The target is PhoP, a bacterial transcriptional regulator of alkaline phosphatase synthesis. Its binding site spans a helix and a neighbouring strand, where exposed nonpolar side chains are bordered by charged ones.

Target sequence: MSMNDWKILLVDDEEEFVSTLAERLSLRGIECRVAKDGEAGLAMIDQDQPDVVVLDMFMPGLKGNEVLRRIKERHPRVQVILLTGQGATKDAMEGMRLGAVDYMIKPLSIDELTAKIGEAVKAARK

Starting design, a 65-residue minibinder: NSDSPRLRELRRQFEEAEAILAEYIEEYMATRGTASPERRAEQLRRIKEMAKRADDIEAQIEALQ

A model of the two together, with the target as the first chain:
């Protein structure tokens, strides 16, 4: 399955981080859309359902697990990979209970993220 | 209905499921980069199964309240 037809959305409020991440994924053939907060992310998902959302847990405003809950309620086939921090076991537990497909601890390995996105796309398209 | 024997047992089972889920998550975090891909997949499967069990128990608790 070609990576150029994967529909990936990154949701993170840290503009420089997410722009850099999108560029690094693009160099690997993975084109991404970007949302700067949870509400923008949900609106984009409603308008154009992605295969995978890479979702930051720690955003101001609508919290990551609430975004996840709404994604799984409205778009159950969309797969969500959570980005968490060190010592965030309870947040990871809640995310997995809400139906996240996987999670990663920052700082990210781009190779690890690329592999997880690929596995998540397969899950989204079953 | 404040605290029937059935509710007490379901709450005990829920606490147990959450404790096991936390253990599975700690193991998954601790073995990042060292466990084989096959082991990582099994770890993730167990996390998902226990997460579902915790949700199922919570739904039963909700139905009795």
């Amino acid at each position: 399955m070609s990576m150029n037809d994967w529909k990936i959305l990154l949701v993170d409020d840290e503009e420089e981080f997410v722009s850099t991440l999108a560029e690094r994924l693009s160099l690997r053939g993975i084109e991404c859309r970007v949302a700067k907060d949870g509400e923008a992310g949900l609106a984009m998902i409603d308008q154009d359902q992605p295969d995978v959302v890479v979702l930051d847990m720690f955003m101001p405003g609508l919290k990551g697990n609430e975004v996840l809950r709404r994604i799984k309620e409205r778009h159950p086939r969309v797969q969500v990979i959570l980005l968490t921090g060190q010592g965030a076991t309870k947040d990871a537990m809640e995310g997995m209970r809400l139906g996240a497909v996987d999670y990663m601890i920052k700082p990210l390995s781009i190779d690890e993220l690329t592999a997880k996105i690929g596995e998540a796309v397969k899950a989204a398209r079953k | 209905n404040s605290d029937s024997p059935r509710l007490r047992e379901l709450r005990r089972q829920f606490e147990e499921a959450e404790a096991i889920l936390a253990e599975y998550i700690e193991e998954y975090m601790a073995t990042r980069g060292t466990a084989s891909p096959e082991r990582r997949a099994e770890q993730l499967r167990r996390i998902k199964e226990m997460a579902k069990r915790a949700d199922d128990i919570e739904a039963q608790i909700e139905a009795l309240q």

The binder lays two helices across this surface. The target's helix presents T89, A92, M93, M96 and R97, its strand presents D102 through I105, and another target helix adds E112 and K116. All structures and binding effects described here are computed, and none is measured in a laboratory. Each variant is made from, and compared with, the working design, meaning the best design up to that point.

D55, in the binder's second helix, rests against the target's R97 and forms a salt bridge with it. If D55M goes into the binder, is the complex more or less stable?

Much less stable, according to the prediction, and the edit is dropped. The variant cannot be placed reliably on the target, so its contacts are unknown. Methionine probably fails to replace the polar partnership that aspartate offers the arginine.

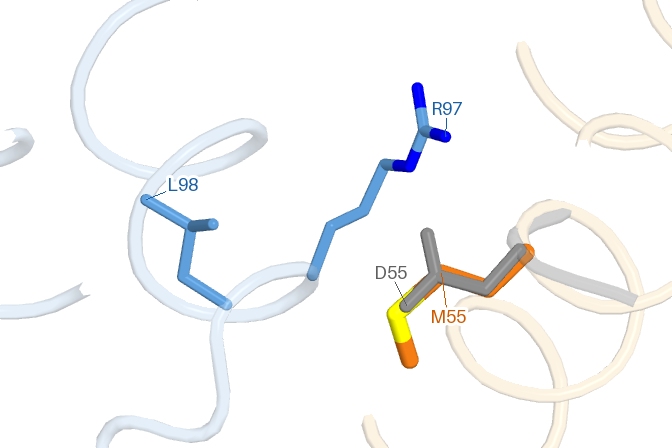
D55M is laid onto the earlier design's pose, with the old side chain in gray, the new one in orange and the target's R97 and L98 in blue. Each close-up shows one of several predicted models, with close polar atoms joined by dashes; the text follows the consensus of the predictions, so the two can differ.

E18, in the binder's first helix, touches the target's M93 and makes its own salt bridge to R97. Would you expect E18D to destabilise the complex?

Yes, the complex is predicted to be destabilised, so E18 stays. No dependable bound arrangement emerges. Aspartate keeps the negative charge but is a carbon shorter, which suggests that reach matters here as well.

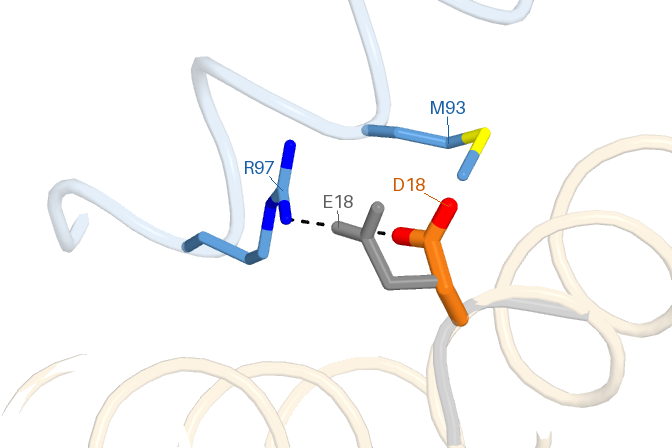
E18D is shown beside the target's M93 and R97.

E18K puts a positive charge in place of that same glutamate, next to the target's M93 and R97. Does this variant lose grip on the target?

Yes, its predicted grip loosens greatly, and it is set aside. Its position on the target is uncertain, but a plausible cause is that lysine turns an attraction to R97 into a repulsion.

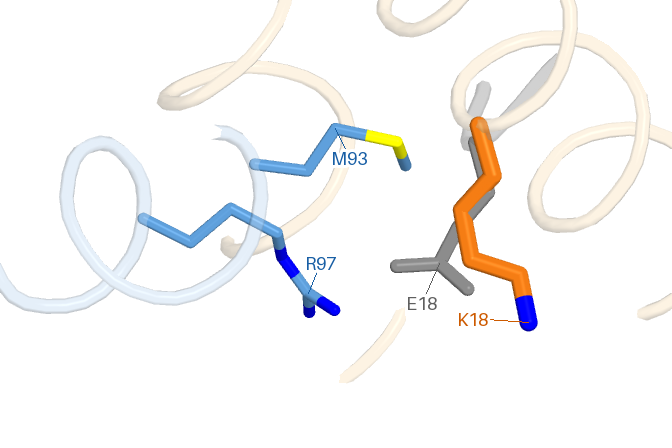
E18K is shown with the target's M93 and R97.

E18V swaps the glutamate touching the target's M93 and R97 for a small, branched, nonpolar residue. What's the likely effect?

Likely a loss in computed binding, so the starting sequence remains the working design. V18 still touches M93 but cannot form the salt bridge. Removing the charge costs less than reversing it, as one would expect beside an arginine.

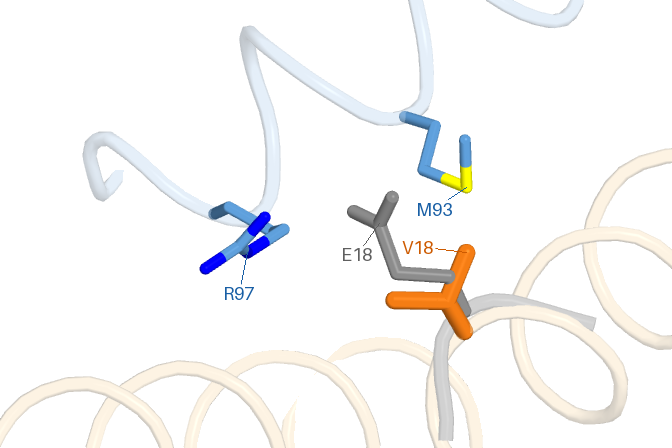
E18V appears alongside the target's M93 and R97.

A54, in the binder's second helix, sits against the target's R97. Is the A54M variant a stronger or weaker binder than the working design?

Stronger, by prediction, and A54M is carried forward. M54 also lies against R97, and its longer, flexible side chain may cover more of the arginine's hydrocarbon stem. The gain comes even though the binder's E18 loses its salt bridge to R97 and its A51 loses contact with the target's M96. That salt bridge therefore seems dispensable in this new setting.

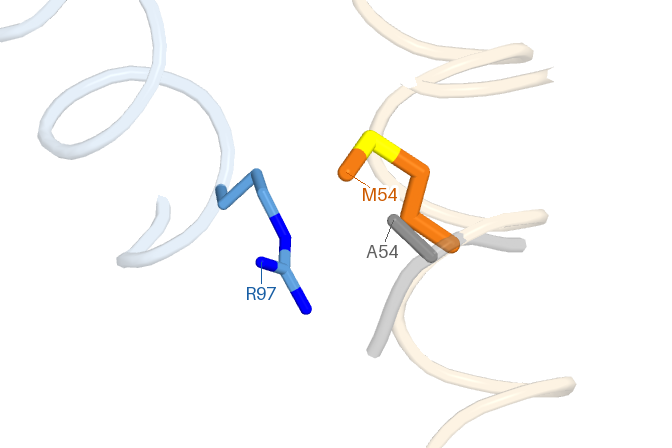
A54M is shown next to the target's R97.

R32, in the loop between the binder's helices, hydrogen bonds to the backbone of the target's I105 and P107, and lies against E112 in a salt bridge. With R32Q in the binder, is the complex more or less stable?

Much more stable in the model, and R32Q joins A54M in the working design. Q32 gives up P107 and E112, keeps the hydrogen bond to the I105 backbone, and settles against the target's M104 and I105. The binder's E26 also regains contact with the target's T89. The shorter, neutral glutamine may fit the strand closely enough to outweigh an exposed salt bridge.

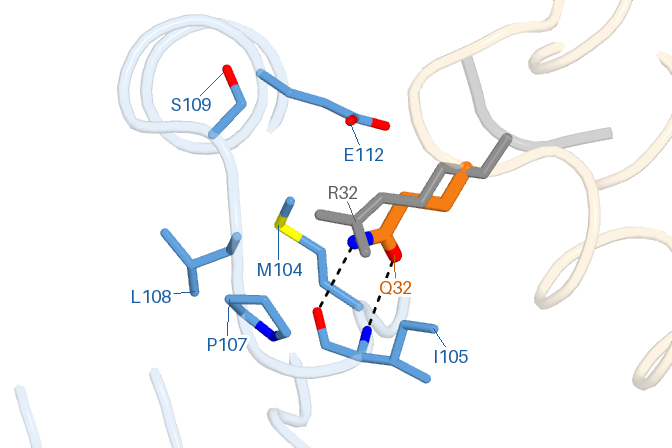
R32Q is shown among the target's M104, I105, P107, L108, S109 and E112.

The methyl group of A51, in the binder's second helix, is a very small side chain, and this residue touches the target's R97. Would you expect A51Q to destabilise the complex?

Yes, the prediction is a large loss of stability, and alanine is kept. Q51 reaches both M96 and R97 on the target, and the binder's E18 picks up the target's M93. However, the binder's L21 comes away from R97, and its K48 no longer packs against the target's V101. The extra bulk may shift the helices out of their better fit.

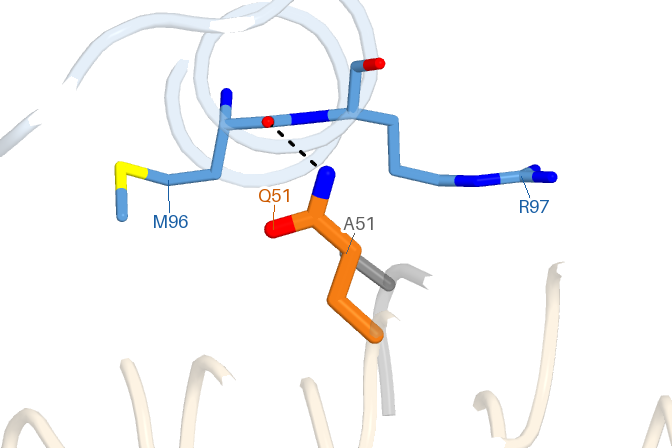
A51Q is shown with the target's M96 and R97.

R46, also in the binder's second helix, has no lasting contact with the target. If the R46K variant is made, does it lose grip?

No, its predicted grip stays about the same, and the working design keeps R46. Lysine makes no lasting contact either. Exchanging one positive side chain for another away from the interface presumably changes little that the target can sense.

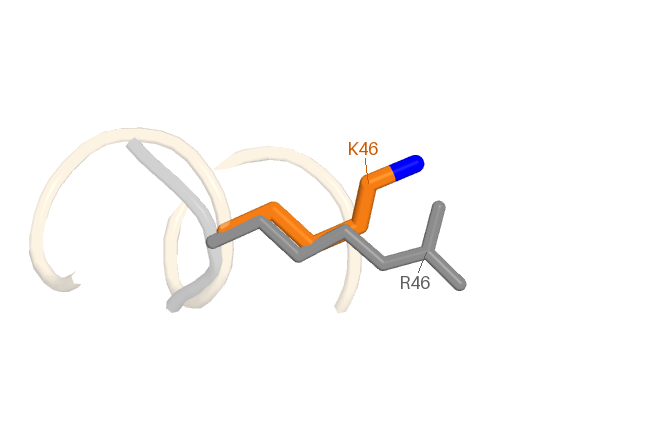
R46K is shown with no target residue near enough to be drawn.

The binder's Q32 lies against the target's M104 and I105 and hydrogen bonds to the I105 backbone. What's the likely effect of Q32L?

A large loss in predicted binding, so the edit is discarded. L32 only grazes the target's E112, and the binder's L21 loses contact with the target's R97. Leucine is similar to glutamine in size but has no amide, which points to the hydrogen bond as what holds this side chain against the strand.

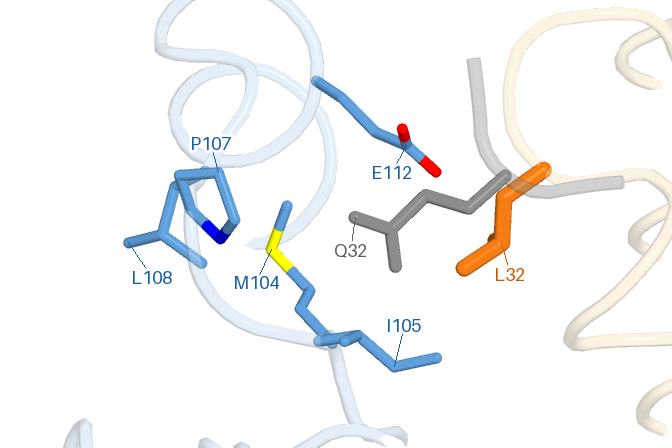
Q32L is shown near the target's M104, I105, P107, L108 and E112.

A51E places a negative charge where the binder's alanine touches the target's positive R97. Is this variant a stronger or weaker binder than the working design?

Far weaker, as computed, and A51 stays. E51 touches the target's M96 and forms no salt bridge with R97, while the binder's I47 and K48 both lose their contact with M96. Since neutral glutamine also fares badly here, size is a likelier cause than charge.

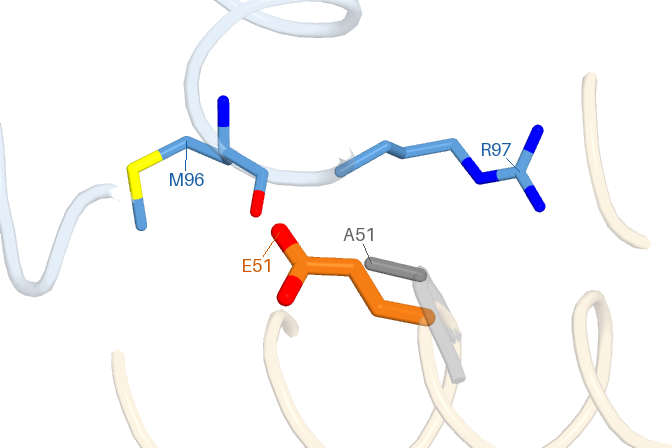
A51E appears beside the target's M96 and R97.

I25, in the binder's first helix, nestles among the target's T89, A92, M93 and Y103, and its backbone hydrogen bonds to Y103. If I25E goes into the binder, is the complex more or less stable?

Much less stable, the prediction says, and isoleucine is retained. The variant has no trustworthy bound pose to inspect. Burying a charge in this largely nonpolar patch would probably cost both the glutamate's surrounding water and the isoleucine's close packing.

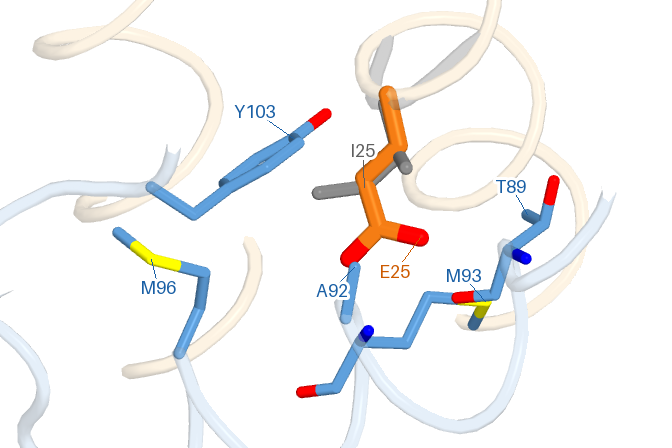
I25E is laid onto the earlier design's pose, among the target's T89, A92, M93, M96 and Y103.

Q32V puts a short, branched side chain in the binder's loop, where glutamine touches the target's M104 and bonds to the backbone of I105. Would you expect it to destabilise the complex?

Yes, the modelled complex is strongly destabilised, and Q32 remains. Valine makes only faint contact with the target's E112, much as leucine does. Neither nonpolar side chain can hydrogen bond to the strand as glutamine and arginine do, which strengthens the case for a donor here.

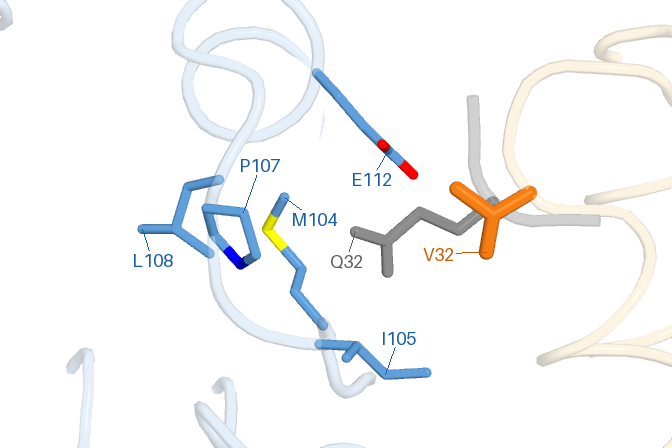
Q32V is shown with the target's M104, I105, P107, L108 and E112.

The binder's D55 still forms a salt bridge with the target's R97, and D55N keeps its shape while removing its charge. Does this variant lose grip on the target?

No, its predicted grip tightens, and D55N joins A54M+R32Q in the working design. N55 hydrogen bonds to both the side chain and the backbone of R97. An amide can donate as well as accept hydrogen bonds, which may explain the gain. Taken with D55M, this suggests that the position needs suitable polar groups more than a negative charge.

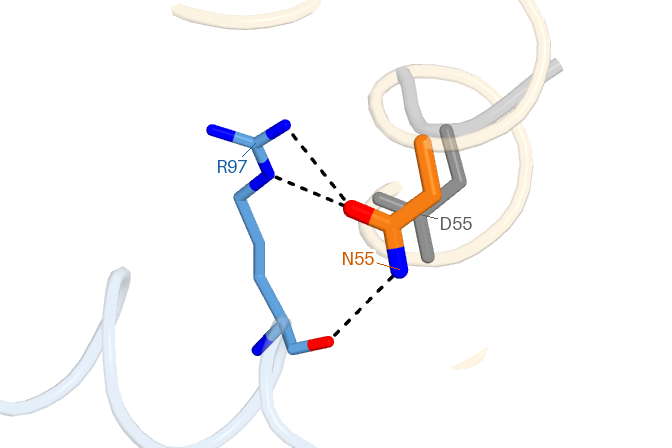
D55N is shown beside the target's R97.

E26, in the binder's first helix, leans on the target's T89. What's the likely effect of E26I?

Likely no real change in computed binding, and the edit is not adopted. I26 leans on T89 too, so this contact does not appear to depend on charge.

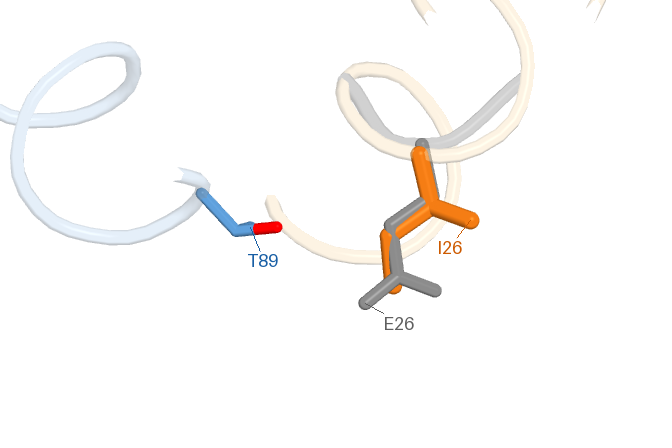
E26I is shown next to the target's T89.

Y28, in the binder's first helix, lies against the target's D102 and Y103 and hydrogen bonds to D102 and K116. Is the Y28F variant a stronger or weaker binder than the working design?

Weaker, by prediction, so tyrosine stays. F28 keeps the contact with Y103 but loses those with D102 and K116. The edit removes only the hydroxyl group, so its hydrogen bonds probably account for the difference.

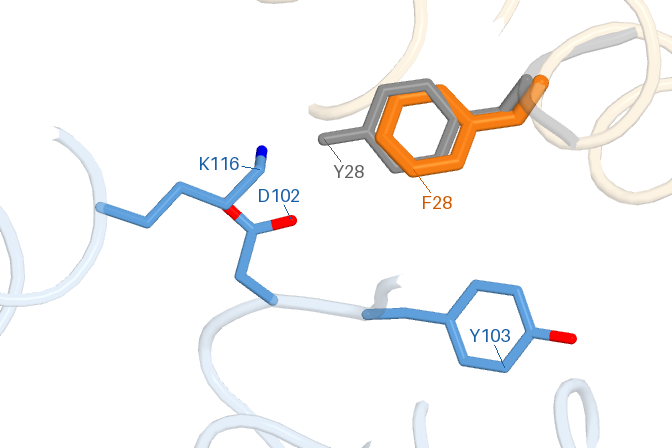
Y28F is shown with the target's D102, Y103 and K116.

E26D shortens the binder's glutamate that rests on the target's T89. With this edit in place, is the complex more or less stable?

About equally stable in the model, and E26 is kept. D26 hydrogen bonds to T89 instead of simply resting on it. With glutamate, isoleucine and aspartate all faring alike, the position seems tolerant.

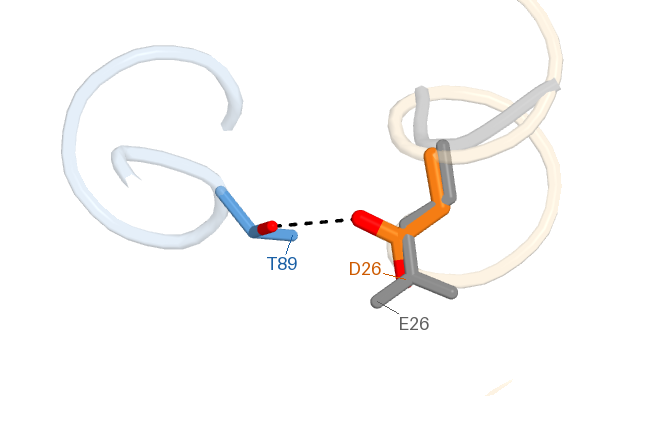
E26D appears beside the target's T89.

The best design overall is R32Q+A54M+D55N. It is predicted to bind far better than the starting design, and its interface is modelled with confidence.

Final sequence: NSDSPRLRELRRQFEEAEAILAEYIEEYMATQGTASPERRAEQLRRIKEMAKRMNDIEAQIEALQ

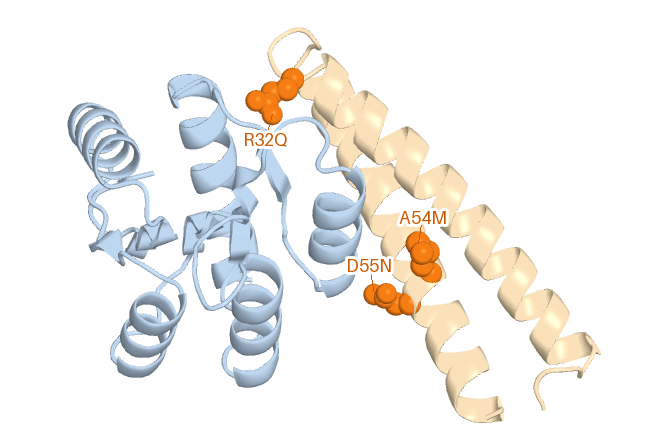
The whole final complex is shown with the target in pale blue, the binder in pale orange and the side chains that differ from the start as orange spheres.

So what does this target want from a binder?

The predictions favor a nonpolar centre, with the binder's I25 set among the target's T89, A92, M93 and Y103. The binder's L21, A22, M29 and I47 extend that surface, though no variant tests them. Along the target's strand, the predictions favor well-placed hydrogen bonds: tyrosine at binder position 28 for the target's D102 and nearby K116, and glutamine at binder position 32 for the backbone of the target's I105.

Around the target's R97, they favor a mixture of binder side chains: a long nonpolar methionine at 54, an asparagine amide at 55 and a small alanine at 51, with F14 adding packing and E58 a salt bridge. Binder positions 26 and 46 tolerate the replacements tried. The edits to avoid, on these predictions, are a negative charge at 25, glutamine or glutamate at 51, a nonpolar side chain at 32 or 55, and removal of the hydroxyl at 28. At least in the starting design, position 18 also prefers glutamate to aspartate or valine, and above all to a positively charged lysine.